# Reading a minibinder's interface with a DUF2236 protein

The starting design is an 82-residue minibinder that lays its third helix across its target, a DUF2236 domain-containing protein from Micromonospora. Structures and outcomes here are computed, not measured: each effect reflects how a model rates a predicted interface.

Target: MAWTYTPRVPTETAAPDAAFGWGPLAAFHYLLAAEEGIDLSQMHDFGGYRPWDSVETPMRLLFDLDYINGDHPTSSYPAVATRLREIHGRWSTGTFAGDSPRFDGWRQYLTVRLKQLAHVVDECIRIDTRIAVR

Starting design: MSKKEFLEEAIEALKALAEEAAGEDFFDEDMIKEVKKREAEDLKNLLNSKEFSGDEISEEEAEKLAKKFQRRLLFQLFKKSQ

Here is the predicted structure of the unmutated complex.
């Protein structure tokens, strides 16, 4: 898997994850950014120059690889989980802010992965640990 | 690992990813060639910059940088296909 969100737990500890291949990951970040009103083409690490710390939404956590794998504060996790569930509700009814025909065949897959990611955030809250990408 | 070894491996991974993308009906072959070339050049320039002095890169930093460029390559292809 190219990109997996997971709680930071010891290697042998079972934990939920949300794993993406590269194509689905890029589509996931594109569609998620559209829900949040983020123009990814402007952003650092997506080919633009806008720094991620200028983004006000706590959902920044899910895009910014340096931040998510660093010592970020966890106080925003309930807001992130709530927002993911709101977006999951929208996607479950076929409502995508950034939709296009090129995502045909991926919508259900990404909706399932969005729910899995919300579970990962919930687990991080429950066991008091930070999320990471591996 | 050496930066030269990492660069060679990362460029091959970007090429493989671009070839997988070429199997999709959304992407024109000339577009894939241009984005692949640009991303490979940008990675090379970054590794030769002041941020990466010396001849070595840690496995953790290499893995992170590879993830950034692979995601960026696919995002650039999606953007150009609009």
């Amino acid at each position: 898997m190219a990109w997996t969100y997971t709680p930071r737990v010891p290697t042998e500890t079972a934990a939920p994850d949300a794993a993406f291949g590269w194509g689905p990951l890029a589509a996931f970040h594109y569609l998620l950014a559209a829900e949040e009103g983020i123009d990814l083409s402007q952003m650092h690490d997506f080919g633009g120059y806008r720094p991620w710390d200028s983004v006000e939404t706590p959902m920044r956590l899910l895009f910014d690889l340096d931040y998510i794998n660093g010592d970020h504060p966890t106080s925003s996790y309930p807001a992130v989980a709530t927002r993911l569930r709101e977006i999951h509700g929208r996607w479950s009814t076929g409502t995508f802010a950034g939709d296009s025909p090129r995502f045909d065949g991926w919508r259900q897959y990404l909706t399932v992965r969005l729910k899995q990611l919300a579970h990962v955030v919930d687990e991080c809250i429950r066991i008091d640990t930070r999320i990471a990408v591996r | 690992m050496s930066k030269k070894e990492f660069l060679e491996e990362a460029i091959e991974a970007l090429k493989a990813l671009a070839e997988e993308a070429a199997g999709e009906d959304f992407f024109d072959e000339d577009m894939i060639k241009e984005v692949k070339k640009r991303e490979a050049e940008d990675l090379k320039n970054l590794l030769n910059s002041k941020e990466f002095s010396g001849d070595e890169i840690s496995e953790e930093e290499a893995e992170k940088l590879a993830k950034k460029f692979q995601r960026r390559l696919l995002f650039q292809l999606f953007k150009k296909s609009q």

At one end of that helix, the binder's Lys64 and Lys68 form salt bridges with the target's Asp66, and Lys68 also with Asp45. In the middle, binder Arg71 lies among the target's Trp3, Trp22, Leu25, His29 and Phe46, while binder Leu17 (from helix 1), Gln70 and Leu74 gather around Trp22. The binder's Phe75 and Phe78 continue the contact toward the far end.

Every swap is made in the binder, on the incumbent, the best design so far.

## Round 1

Problem: What does Phe75→Tyr/Phe78→Ser do to helix 3?

Solution: The pair is predicted to bind far worse, and the incumbent stays. Phe75 rested on the target's Leu40, Ser41 and Phe46, and Phe78 on its Ala26, Ala27, Arg102 and Trp106. The variant cannot be placed reliably. Adding a hydroxyl to one ring and removing the other could each spoil hydrophobic packing.

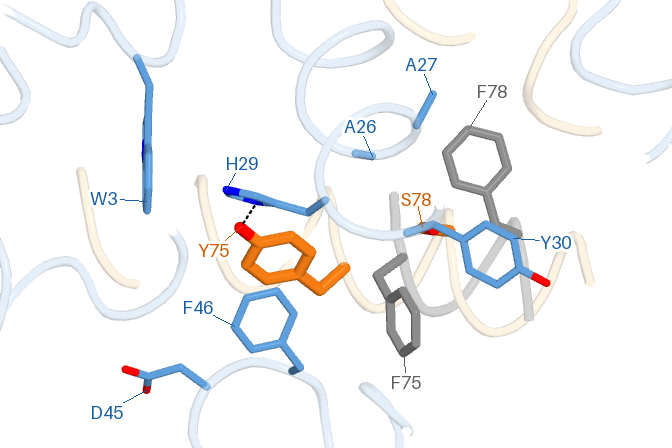
Phe75→Tyr/Phe78→Ser near target Ala26, Tyr30 and Phe46, with old side chains gray, new ones orange and target residues blue. These views use one predicted model apiece and draw its polar contacts as dashes; the discussion ignores those that don't recur across predictions.

## Round 2

Problem: How does Phe78→His fare?

Solution: It underperforms in silico and is dropped. Histidine trades phenylalanine's contacts for the target's Tyr30 and Phe103, plus a hydrogen bond to Ser100. A smaller, more polar ring probably suits the nonpolar patch at target Ala26 and Ala27 less well.

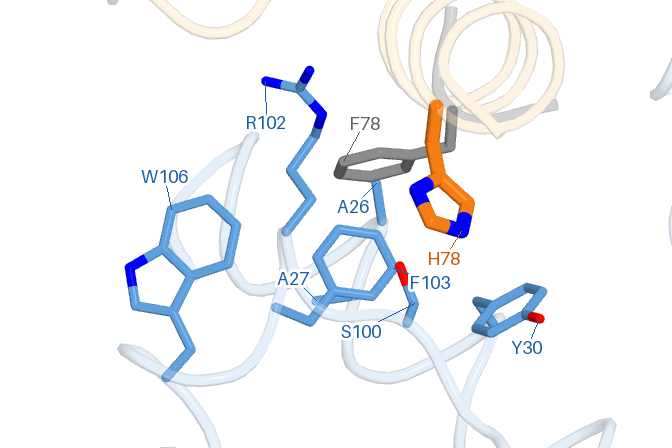
Phe78→His beside target Ala26, Tyr30, Ser100 and Phe103.

## Round 3

Problem: What follows from Leu74→Ala, midway along helix 3?

Solution: The variant is predicted to bind better and becomes the incumbent. Alanine still touches the target's Trp22. Binder Phe78 gains target Tyr30 and leaves Arg102, while binder Arg71 loses a hydrogen bond to target His29. The smaller side chain may let the helix settle more comfortably.

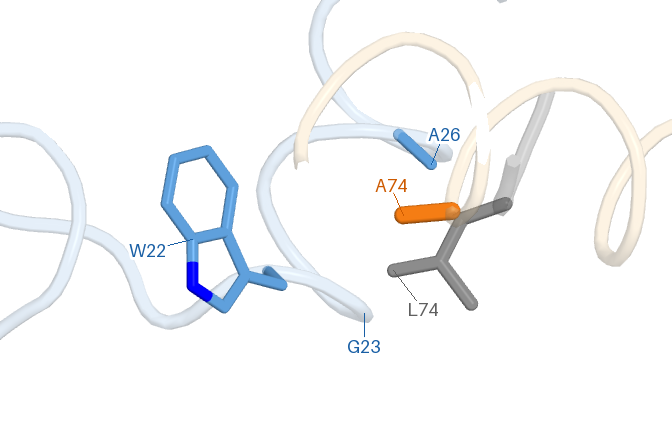
Leu74→Ala beside target Trp22, Gly23 and Ala26.

## Round 4

Problem: What is the effect of Lys64→Ile?

Solution: Predicted binding is about the same, so the incumbent stands. Isoleucine gives up the salt bridge to the target's Asp66 but keeps contact with Leu65. That charge pair appears dispensable, perhaps because a hydrophobic contact compensates.

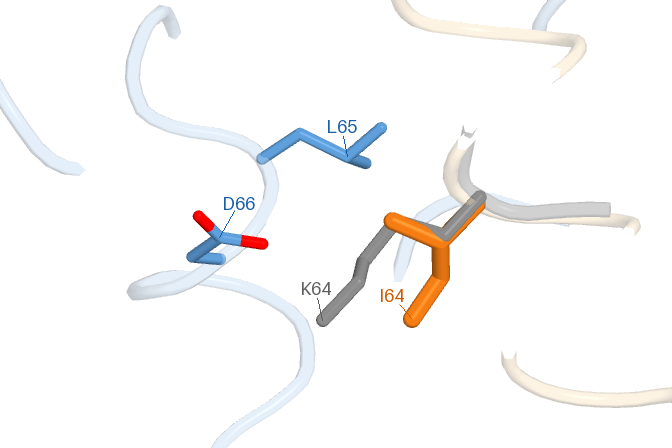
Lys64→Ile beside target Leu65 and Asp66.

## Round 5

Problem: What happens with two new rings, Lys68→Phe/Arg71→Tyr?

Solution: They are expected to hurt greatly and are discarded. Lys68 paired with the target's Asp45 and Asp66, while Arg71 threaded among its aromatic residues to hydrogen-bond with the Phe63 backbone. No trustworthy arrangement emerges for the variant. Rigid, uncharged rings probably cannot reproduce those interactions, though neither swap is isolated.

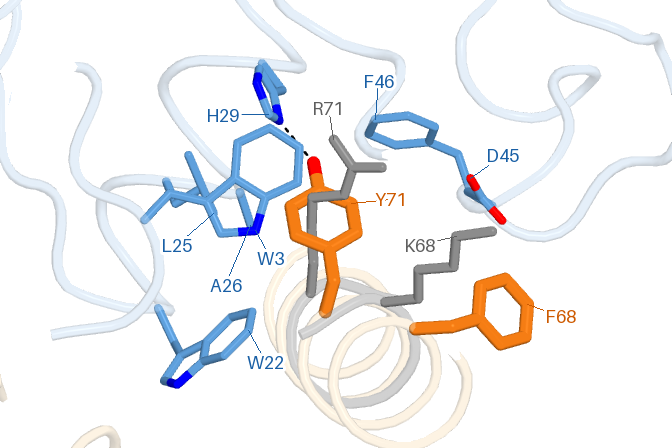
Lys68→Phe/Arg71→Tyr near target Trp3, Trp22, Asp45 and Phe46.

## Round 6

Problem: How does Phe26→Glu/Lys68→His, in a loop and helix 3, compare?

Solution: It falls far below the incumbent in silico and is set aside. Phe26 lay against the target's Arg102, whereas glutamate finds no lasting partner. His68 hydrogen-bonds to target Asp45 and Asp66 but, being mostly neutral, forms no salt bridges. Either the missing ring or the missing charge could matter.

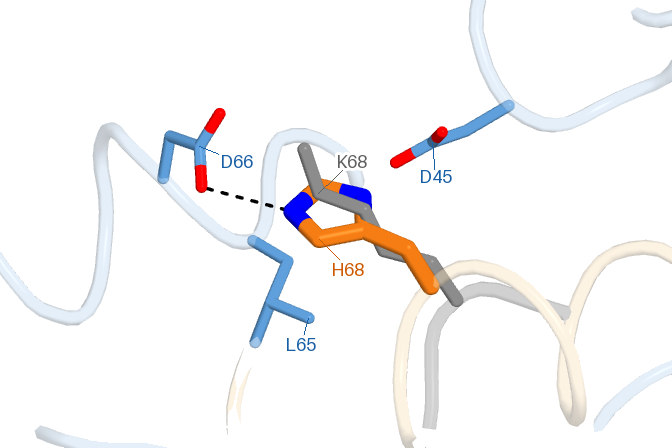
Lys68→His beside target Asp45, Leu65 and Asp66.

## Round 7

Problem: What does Ala74→Glu bring?

Solution: Binding is predicted to be far worse, so alanine stays. Its methyl group sat against the target's Trp22; with glutamate, the binder's placement becomes uncertain. Since alanine also beats leucine, this spot seems to favor something small, and burying a charge would add a further cost.

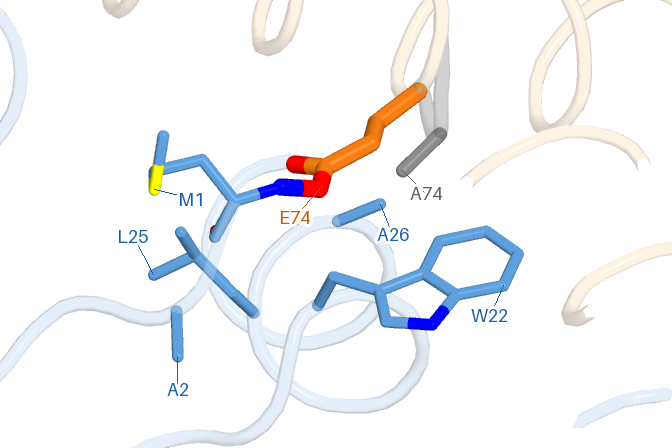
Ala74→Glu near target Trp22, Leu25 and Ala26.

## Round 8

Problem: What comes of Leu17→Phe/Lys68→Glu?

Solution: This pair underperforms heavily in silico and is not kept. Phe17 touches the target's Trp22, as leucine did. Glu68 loses both salt bridges and only grazes target Asp45 and Leu65. Repulsion between acids is a plausible cause, but the extra bulk at binder position 17 may contribute.

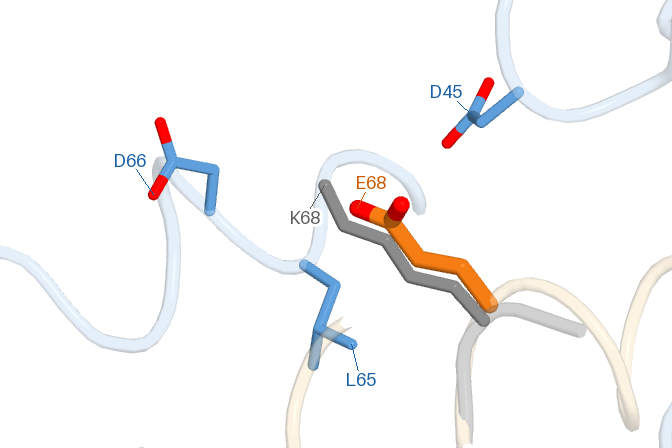
Lys68→Glu beside target Asp45, Leu65 and Asp66.

## Round 9

Problem: How does the design respond to Gln70→Lys/Gln82→Leu?

Solution: The swaps are expected to hurt, leaving the incumbent in place. Lys70 keeps glutamine's contact with the target's Trp22. At the binder's tip, Gln82 brushed target Tyr30, Asp99 and Ser100, while leucine settles against Tyr30 and Arg102. These contacts do not explain the decline.

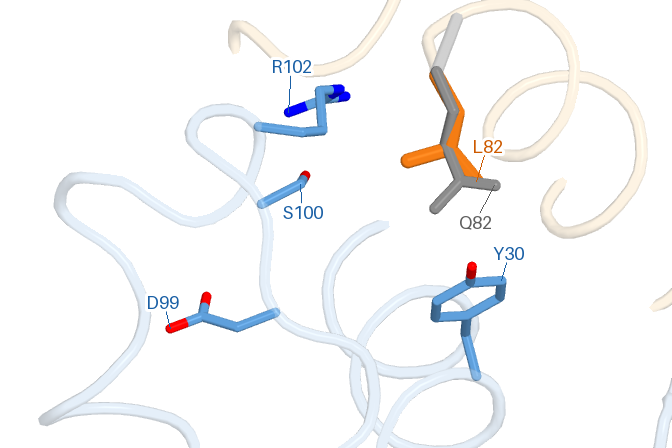
Gln82→Leu near target Tyr30, Asp99, Ser100 and Arg102.

## Round 10

Problem: What does a hydroxyl do in the loop after helix 1, through Phe27→Tyr?

Solution: The variant outperforms the incumbent in silico and replaces it. Phenylalanine only skimmed the target's Arg102, but tyrosine rests on Phe103. Binder Ser81 also gains target Phe103, and binder Arg72 regains target Gly47. Tyrosine may suit a partly exposed edge, offering a ring for packing and a polar tip for water.

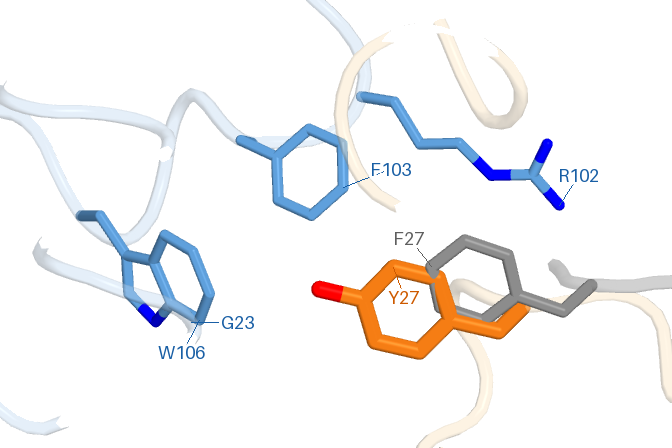
Phe27→Tyr near target Arg102, Phe103 and Trp106.

## Round 11

Problem: How does Lys79→Phe, late in helix 3, turn out?

Solution: It is predicted to bind far worse and is dropped. Both side chains touch the target's Tyr30, but binder Phe26 and Tyr27 now lose target Phe103. The bulky ring may shift the binder enough to disengage its loop.

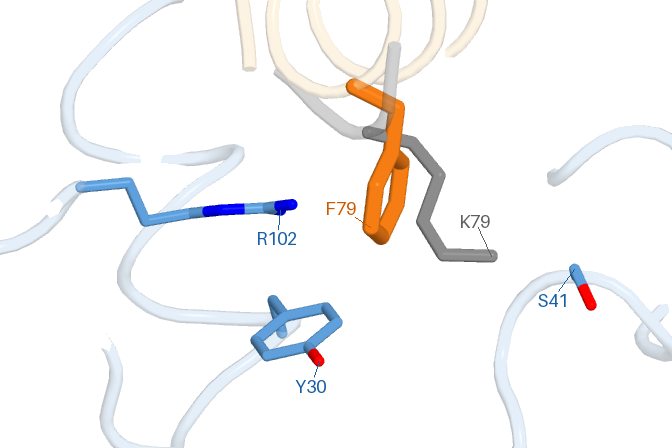
Lys79→Phe near target Tyr30, Ser41 and Arg102.

## Round 12

Problem: What results from Gly54→Ser/Lys64→Leu?

Solution: The combination is expected to hurt badly, and the incumbent holds. Loop position 54 has no stable target contact either way. Leu64 keeps the target's Leu65 and loses Asp66, as isoleucine did harmlessly, so the missing salt bridge is an unlikely explanation. Binder Tyr27 also leaves target Phe103. Glycine's flexibility or leucine's shape might be responsible.

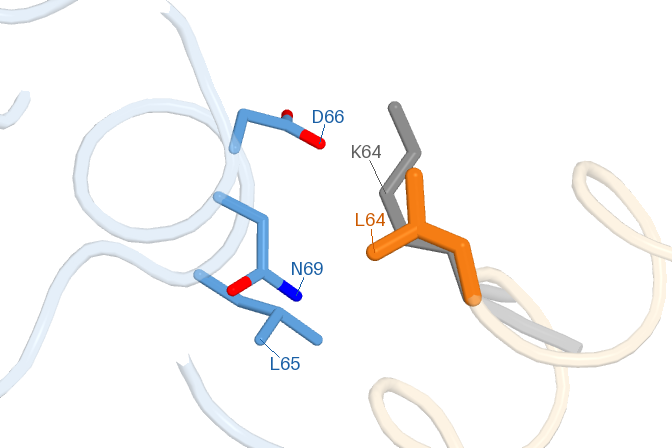
Lys64→Leu near target Leu65, Asp66 and Asn69.

## Round 13

Problem: How does Leu17→Val/Lys64→Ile compare?

Solution: Predicted binding is better, and both swaps are carried forward. Val17 stays on the target's Trp22, and Ile64 keeps Leu65 without the Asp66 bridge. Binder Glu20 now touches target Trp22 and hydrogen-bonds to the backbone there and at Gly23. The shorter valine may let helix 1 approach, but it is never tested alone, and Lys64→Ile was neutral only in an earlier design.

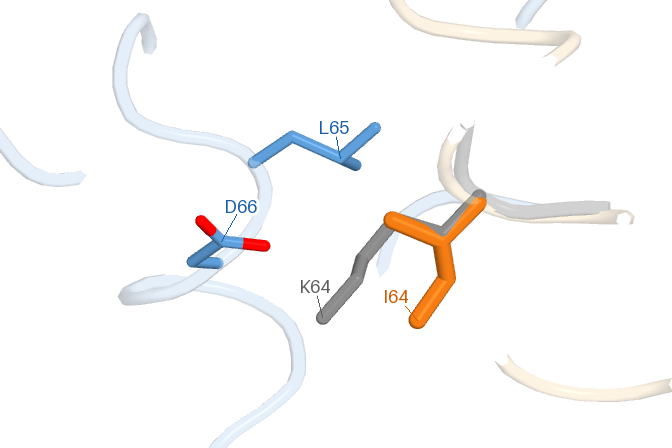
Lys64→Ile beside target Leu65 and Asp66.

## Round 14

Problem: What changes with Lys67→Leu?

Solution: The two designs perform about equally in silico, so lysine stays. It hydrogen-bonds to the backbone of the target's Ala2 and Arg134 and lies against Trp3 and Leu65. Leucine loses those bonds, keeps the packing and adds target Trp22, apparently an even trade.

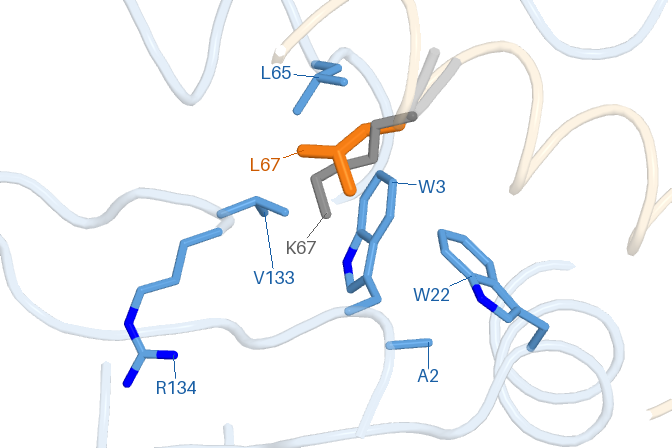
Lys67→Leu among target Ala2, Trp3, Trp22, Leu65 and Arg134.

## Round 15

Problem: What does Asp42→Glu do in helix 2?

Solution: Predicted binding is essentially unchanged, and the incumbent remains. Neither acid makes a persistent target contact, so a longer side chain with the same charge presumably matters little.

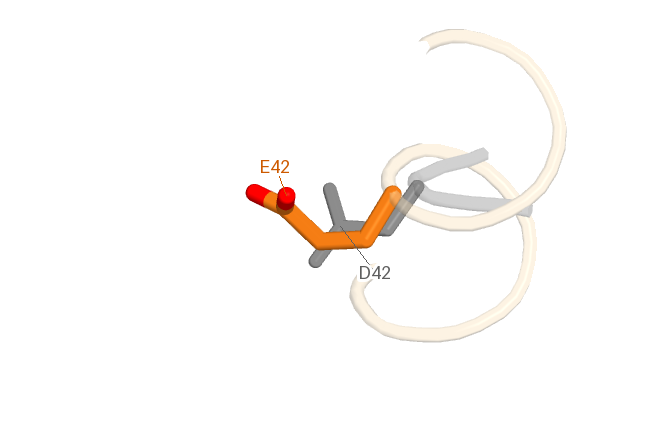
Asp42→Glu, with no target residue close enough to draw.

## Round 16

Problem: How does Gln70→Lys behave on its own?

Solution: It is predicted to bind worse, so glutamine stays. Both residues touch the target's Trp22, but binder Phe26 loses target Trp106 and binder Tyr27 loses target Phe103. The added charge or length may disturb the fit, and could also account for the decline in round 9.

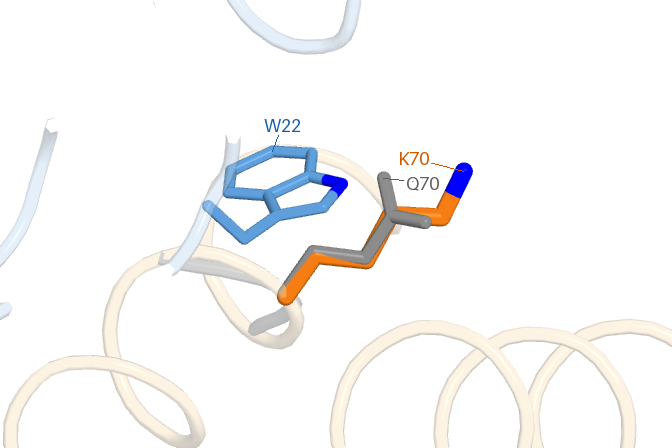
Gln70→Lys beside target Trp22.

## Round 17

Problem: What does shortening the last residue, Gln82→Asn, do?

Solution: The variant underperforms by a wide margin in silico and is discarded. Glutamine lightly touched the target's Tyr30 and its loop from Asp99 to Pro101; asparagine hydrogen-bonds to Ser100. Meanwhile, binder Phe26 loses target Phe103 and Trp106, and binder Glu20 its bond to target Gly23. The new bond may come at the expense of more valuable contacts.

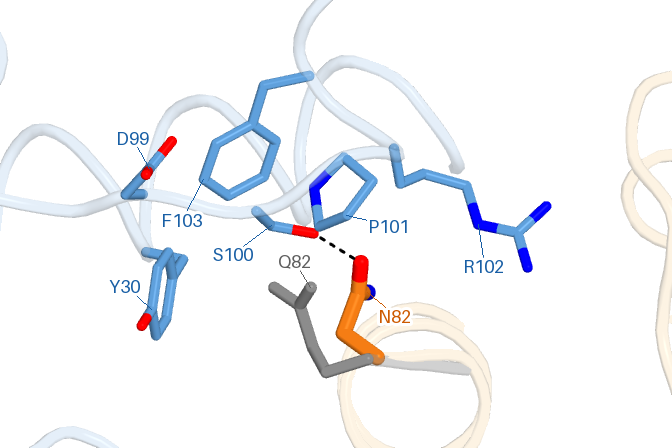
Gln82→Asn near target Tyr30, Asp99, Ser100 and Pro101.

## Round 18

Problem: What happens with Gln70→Lys/Lys79→Met?

Solution: The pair is expected to hurt and is not adopted. Lys70 stays on the target's Trp22, and Met79 leans on target Tyr30, whereas lysine in this incumbent just grazed Ser41. Binder Phe26 and Tyr27 both lose target Phe103. Gln70→Lys underperforms alone, so methionine need not be the cause.

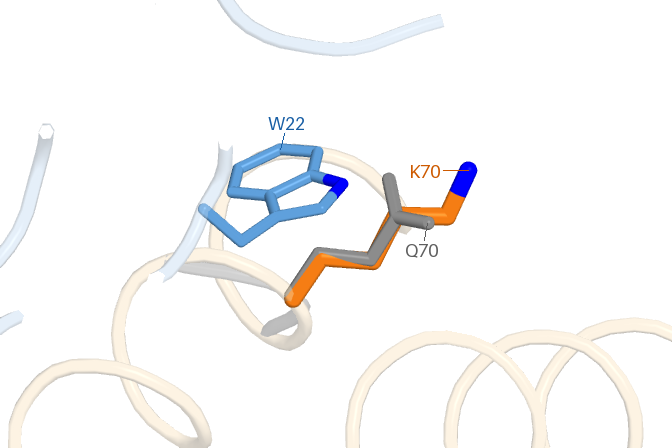
Gln70→Lys beside target Trp22.

## What this target wants from a binder

The best design is that of round 13, carrying Leu17→Val/Phe27→Tyr/Lys64→Ile/Leu74→Ala. Its interface is modelled with confidence, and it is predicted to bind far better than the start.

Final design: MSKKEFLEEAIEALKAVAEEAAGEDFYDEDMIKEVKKREAEDLKNLLNSKEFSGDEISEEEAEILAKKFQRRLAFQLFKKSQ

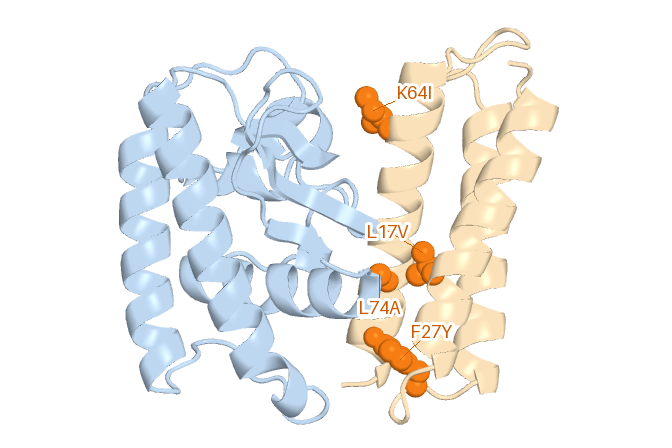
The final complex, with the target pale blue, the binder pale orange and side chains that differ from the start as orange spheres.

The predictions favor a close fit around the target's Trp22: small alanine at binder position 74, glutamine at 70, and Val17 with Glu20 reaching the target backbone. They favor keeping binder Lys68 by the target's two aspartates, Arg71 among its aromatic residues, and Phe75 and Phe78 on its nonpolar surfaces, although 68, 71 and 75 were changed only in pairs. The binder's loop does best with Phe26 and Tyr27 against target Phe103, a contact several weaker variants lose. Binder positions 64 and 67 tolerate isoleucine and leucine respectively.

The modelled outcomes argue against bulk or charge at binder position 74, lysine at 70, histidine at 78, phenylalanine at 79 and asparagine at 82. They also caution against removing the positive charge at 68, or buying one new hydrogen bond at the price of aromatic packing.